Interviewer: How does a small helix grip a site made mostly of loop, where backbone polar groups sit among prolines and charged side chains? That is the problem on this BD-FAE-like domain-containing protein from bacteria.

The target sequence: MSLDQSELDRWYDARGSVSPDVFERVIRQYDEMSAAATRSRPSRRDVAYDPDSPNRLDIFGAGADARPAFIFLHGGYWRANSKENSAFMAKAMAEHGIVTVVPDYTLIPGATLEEIVRQCRQAVAWCYRHGAAYGVDPKRITVGGSSAGGHLAAATVTGDWRAAFDLPSDVVKGAFPVSGLFDLAPVSQCFANEWLKLDDRSARALSPIREIHATTCPLVVAYADSEAAGFKKQSLDFYEAWLKAGNSARLLEAPQRNHFDVILDLADARSELFGAVREVIDGSANA

The starting binder, a 65-residue minibinder: MEKMEKIRTYLKEMIEGKDPNKKKIKFNKIEYIAEEDRPDFSEEEDEELQRLLEEANKFYEEHLL

Here is the predicted structure of the unmutated complex.
Amino acid sequence: MSLDQSELDRWYDARGSVSPDVFERVIRQYDEMSAAATRSRPSRRDVAYDPDSPNRLDIFGAGADARPAFIFLHGGYWRANSKENSAFMAKAMAEHGIVTVVPDYTLIPGATLEEIVRQCRQAVAWCYRHGAAYGVDPKRITVGGSSAGGHLAAATVTGDWRAAFDLPSDVVKGAFPVSGLFDLAPVSQCFANEWLKLDDRSARALSPIREIHATTCPLVVAYADSEAAGFKKQSLDFYEAWLKAGNSARLLEAPQRNHFDVILDLADARSELFGAVREVIDGSANA
Amino acid sequence: MEKMEKIRTYLKEMIEGKDPNKKKIKFNKIEYIAEEDRPDFSEEEDEELQRLLEEANKFYEEHLL
């Protein structure tokens, strides 16, 4: 189906899918819940993970014994947010024996999307090699993300990058993209390309949906029932492509959620999303 | 010895450089090498590394946070 330019832009306009008041309230929740997690002990802030950028990560929820890790990659169309407002799930994860790792990555225009992907992959590599010093079981690393961060989470479980980083092919034991982007071709044709600056070749190269291989990594793909149509289609298409490759996945539509508040379900242990993610993380004990 | 020499050089560049982002990258390089290679350092190298890390952390806290 061919969309005209205004329809295409509307399909990917997350901010336009909610009122300014709703957006501001949800961002305030991100801030407040992340500040609460930062006050928790044990936590470790501003840990260097990448020798080739100035970025750092925060770690929450270490215990006496090694624990599974959940790396969270924040959203913001690759140009907004930071680790400072993206730890809102860390308290709930810690209460369930899960270490949360929240990296910064360089926002556009300070880096290309290719470089941002490299940084997020480096955070996985760092967690595998050095996370044990911070309470992580290196055999139980999982990766999730919201929106643009869902794209980045998918990029850690697609493609053939792990050997170049000296990592096992199965280093990531579960992937949890929420309201993500996986095919950047339509995204490169909408307003977001004003800062992404993708051409046809780079849009294809940076599309996780084009790089799915056979894997044992379980996938949980989630989206909000009230978000812009492009994000819903992206999640449905990625789920179908993942299954078509012979892989294991679960698809979740979060009722009565919008693009921005759906990810807060990871902070609520009673939510279906938290339960689905927890089931995968608990299952990594067999690795 | 080669890795300790890199750390000494990065610390000098961190302190003497002009661009705050490049200085932060040098700090990250120091910490990354320390994380990767510290088990392989001699006792003498480990003692020097500790002093270099203390100096790097102090500079970062005073000038780059």

Designer: The binder's second helix lies against the target's loop from A48 to R56, near target helix residues W126, H130 and Y134. All structures and outcomes here are model predictions, and experiments might disagree. Each variant is compared with the reference, the best design so far.

Interviewer: Take N28I with E31G. Binder N28 hydrogen-bonds to target R56 and the backbone of S53 and N55, E31 forms a salt bridge with R56, and both touch A48. Stronger binder, weaker binder or no change?

Designer: Weaker, the prediction says, with no reliable pose. Neither new side chain can hydrogen-bond, and glycine may loosen the helix, but either swap could be responsible.

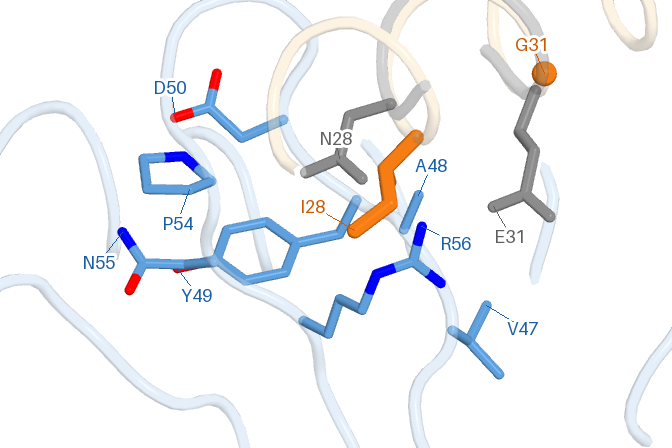
N28I and E31G laid onto the earlier pose near target A48, N55 and R56, with old side chains gray, new ones orange and target residues blue. Only one of the repeated predictions is pictured each time, with dashes for its possible hydrogen bonds; a bond that most other predictions lack is treated as absent in the text.

Interviewer: Binder L65, at the chain's end, makes no lasting contact with the target. How is binding affected by L65K?

Designer: Positively, in the model, so K65 joins the reference. The lysine makes no lasting contact either, which leaves the gain unexplained.

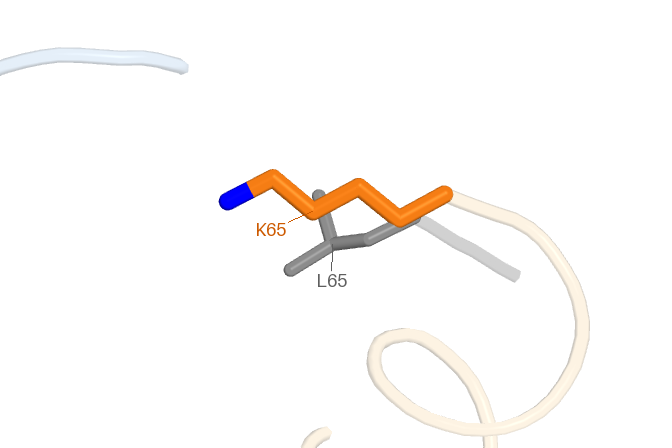
L65K, with no target residue close enough to be drawn.

Interviewer: Binder Y32 rests on target Y49 and P51 and hydrogen-bonds to Q122. With Y32V, does the binder hold on any differently?

Designer: Yes, it is predicted to lose hold badly, and no dependable pose emerges. Valine is shorter and lacks the hydroxyl, and in this setting perhaps nothing makes up for the ring's contacts.

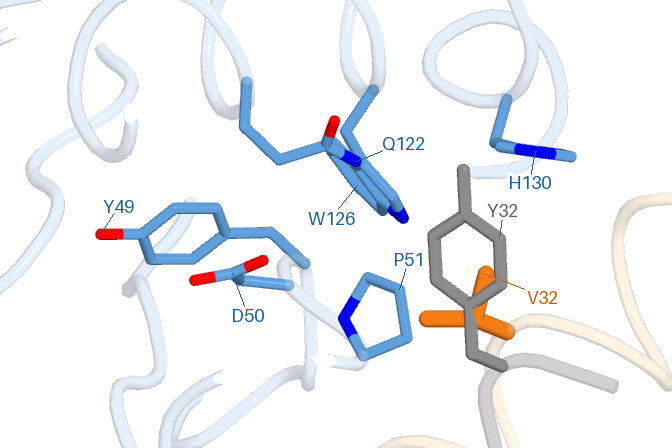
Y32V beside target Y49, P51 and Q122.

Interviewer: Binder E35 lies against target H130. Does E35Q gain or lose affinity?

Designer: It gains predicted affinity and is carried forward. Q35 hydrogen-bonds to target W126 and the backbone of A48. Binder Y32 picks up contact with W126, while E31 lets go of A48 and E36 of H130. An amide can donate hydrogen bonds as well as accept them, which probably suits this spot better than a carboxylate.

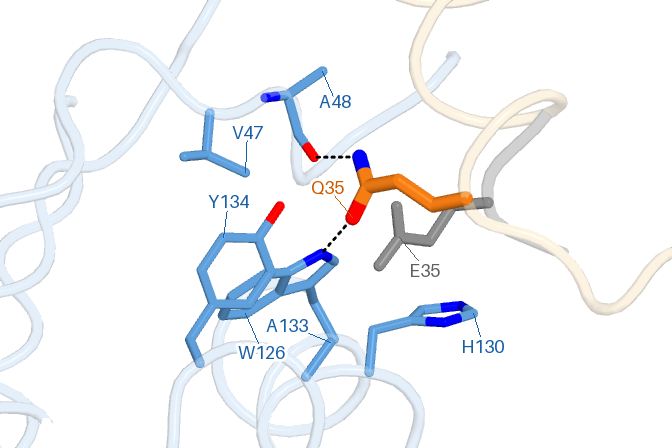
E35Q among target A48, W126 and H130.

Interviewer: Consider N28Q with Y32F. Binder N28 bonds to the target's loop backbone and R56, while Y32 touches target Y49, P51, W126 and H130 and bonds to Q122. What happens to the strength of the complex?

Designer: The model weakens it greatly and finds no convincing pose. The longer amide may miss its partners, and phenylalanine cannot bond to Q122. This pair alone cannot separate those effects.

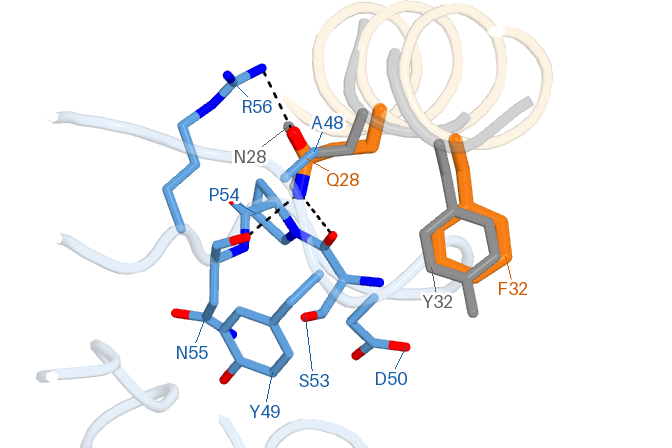
N28Q and Y32F by target Y49, S53, N55 and R56.

Interviewer: Binder K24 grazes target P54, and F27 leans on R56. Good or bad for binding: K24I with F27Y?

Designer: Very bad, as computed, with no trustworthy pose. Isoleucine removes a charge and tyrosine adds a hydroxyl near the arginine, but the old contacts don't explain so large a loss or assign it to either swap.

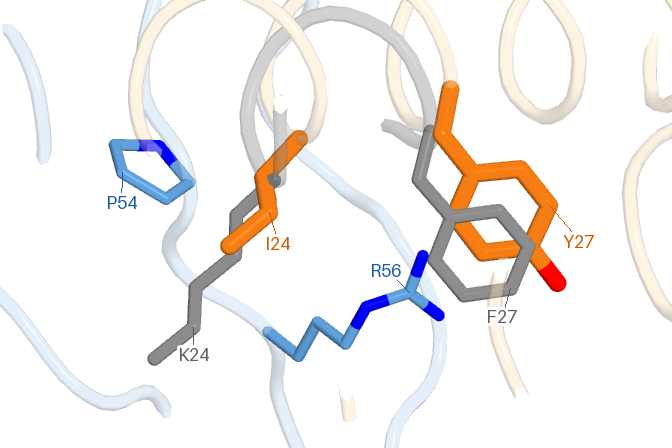
K24I and F27Y near target P54 and R56.

Interviewer: Binder Q35 bonds to target W126 and the A48 backbone. Where does Q35F fall: stronger, weaker or unchanged?

Designer: Much weaker in the prediction, without a settled pose. A phenyl ring might seem a natural neighbor for tryptophan, but it cannot replace the amide's hydrogen bonds and may be too bulky.

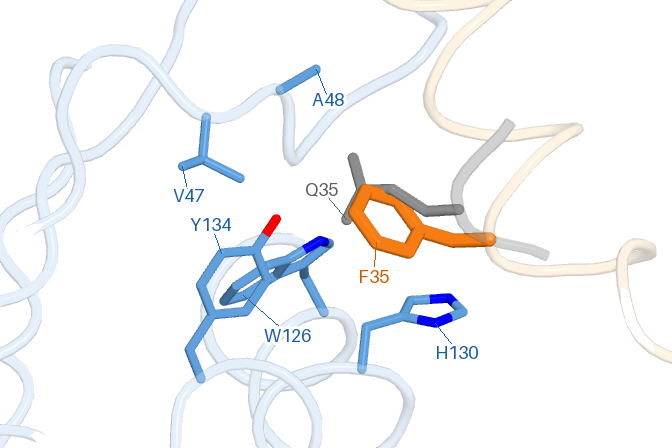
Q35F next to target A48, W126, H130 and Y134.

Interviewer: Binder E31 has its salt bridge to target R56, and Y32 spans Y49, P51, W126 and H130 while bonding to Q122. How do E31S and Y32V together affect binding?

Designer: Favorably, by the model, and both enter the reference. S31 hydrogen-bonds to R56, and V32 sits against A48 and P51. Binder K24 now rests on target P54, and N28 adds a bond to the D50 backbone. Smaller side chains may let the helix settle closer to the loop.

Y32V did poorly earlier, so its effect seems to depend on its neighbors. Both S31 and Q35 are new since then, and either could make the difference.

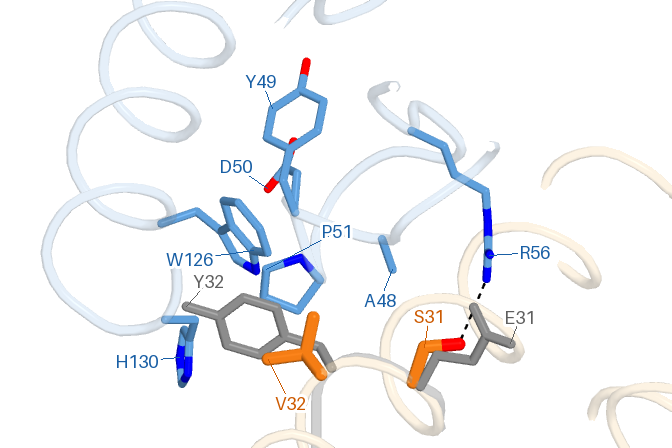
E31S and Y32V facing target A48, P51 and R56.

Interviewer: Binder N21 only brushes target P54. Does N21K change the binder's hold?

Designer: Yes, the modelled hold loosens. K21 skims target P54 and G110 without forming a salt bridge. Such faint contacts don't account for the drop.

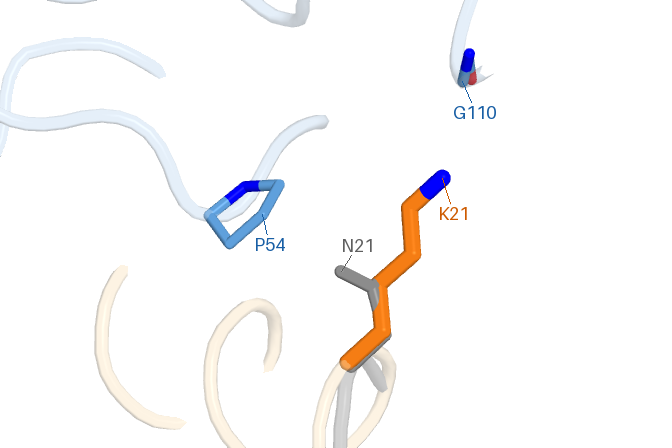
N21K near target P54 and G110.

Interviewer: Suppose N21K comes with K22E. Binder N21 has that light touch on target P54, and K22 has no regular partner on the target. Is affinity gained or lost?

Designer: Predicted affinity is lost. K21 just reaches target G110, and E22 stays out of steady contact. The neighboring acid doesn't rescue N21K, and the contacts offer no clear reason.

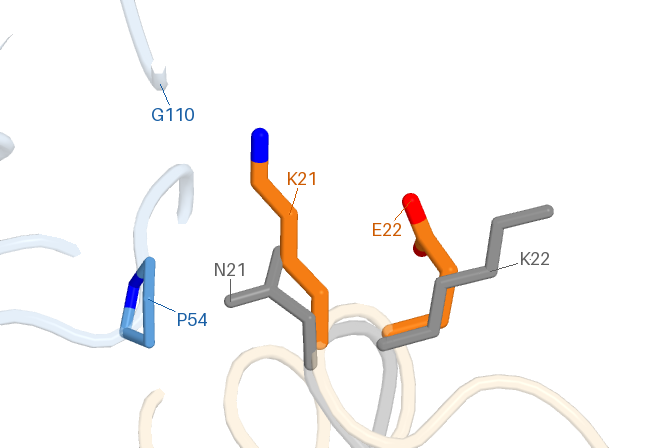
N21K and K22E near target P54 and G110.

Interviewer: Binder K29 lies on target P51, bonds to its backbone and forms a salt bridge with D52. K65 has no stable contact. What do K29S and K65D do to the complex?

Designer: They weaken it sharply in the prediction. S29 keeps the P51 contacts but loses the salt bridge, and D65 remains unengaged. Binder N28 trades its backbone bond from target D50 to P54, and V32 gains Y49, while K24 leaves P54 and S31 loses its bond to R56. The missing salt bridge is a plausible cause, though the charge reversal at position 65 may contribute.

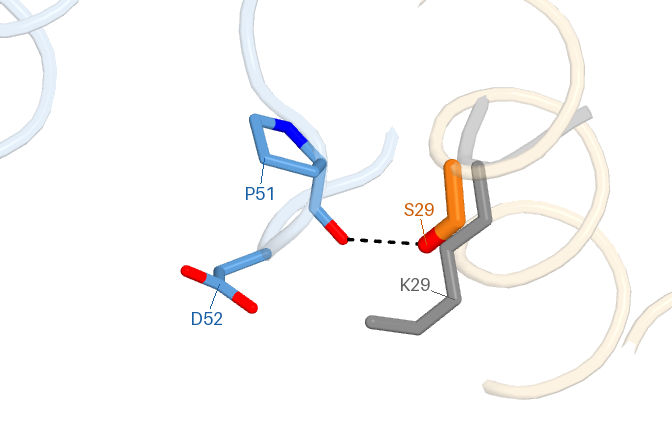
K29S beside target P51 and D52.

Interviewer: Binder N28 touches target A48 and P54 and bonds to R56 and the backbone of D50, S53 and N55. K65 is still free of the target. Are N28Q and K65L good or bad for binding?

Designer: Very bad, the model says, and it cannot place the binder with confidence. I suspect position 28, given its contacts, but K65L also undoes an earlier gain.

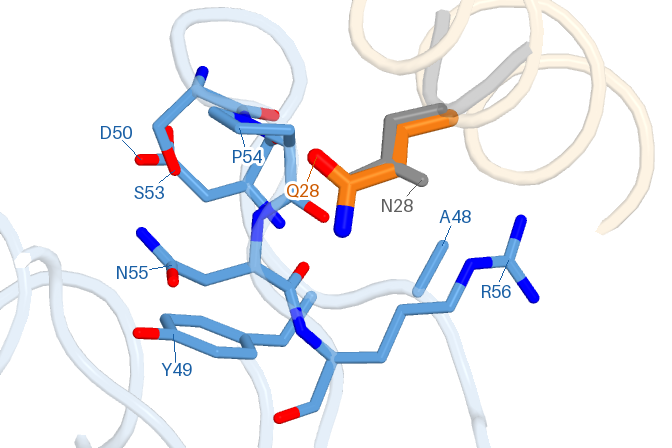
N28Q laid onto the earlier pose by target D50, S53, N55 and R56.

Interviewer: Binder F27 lies against target R56. Does F27A make a stronger binder, a weaker one or no change?

Designer: No real change is predicted, so the reference keeps F27. A27 hardly reaches R56. Binder Y60 comes to rest on that arginine, and Q35's backbone bonds to target H130. Meanwhile N28 loses its D50 bond and P54 contact, and S31 its bond to R56. The ring seems dispensable, perhaps because these shifts balance out.

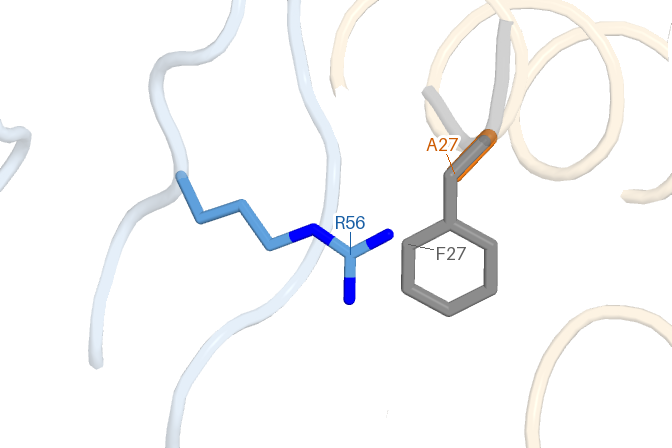
F27A next to target R56.

Interviewer: And N28Q alone, replacing the asparagine that bonds to target R56 and the loop backbone? How is binding affected?

Designer: Very negatively, as modelled, with no credible pose. This swap is enough by itself to cause a large loss, so the earlier pairs containing it say little about Y32F or K65L. Glutamine has the same amide, but its extra methylene probably carries that group out of register with the loop.

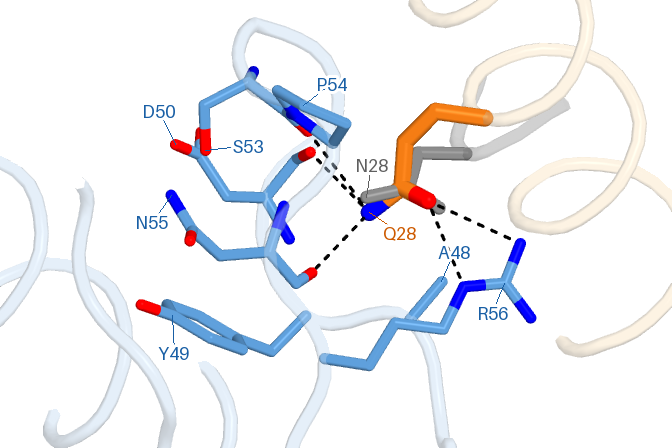
N28Q against target D50, S53, N55 and R56.

Interviewer: Which design comes out best overall?

Designer: The one carrying E31S, Y32V, E35Q and L65K. It is predicted to bind far better than the start, with a confidently modelled interface.

Its sequence: MEKMEKIRTYLKEMIEGKDPNKKKIKFNKISVIAQEDRPDFSEEEDEELQRLLEEANKFYEEHLK

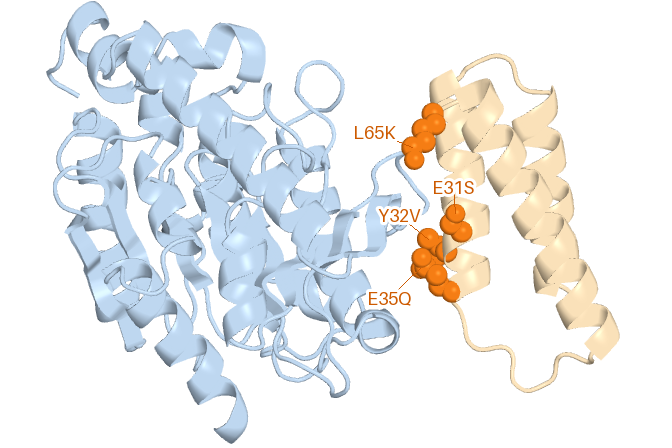
The whole final complex, with the target pale blue, the binder pale orange and side chains that differ from the start as orange spheres.

Interviewer: So what does this target want from a binder?

Designer: The predictions favor a helix that supplies well-placed hydrogen bonds to the target's loop. Asparagine at binder position 28 is central, meeting the backbone of D50, S53 and N55 as well as R56. Glutamine at 35 links target A48 to W126. Lysine at 29 pairs with target D52 and looks worth keeping, although it was never swapped alone.

With Q35 present, the model prefers a small polar serine at 31 for R56, together with a compact valine at 32 for A48 and P51. Binder K24 and I25 cover the loop around target P54, and position 27 tolerates alanine. Lysine is favored at 65, for reasons the contacts don't show.

The predictions argue against lengthening residue 28, putting phenylalanine or the original acid at 35, placing lysine at 21, and shrinking residue 32 without regard to its neighbors.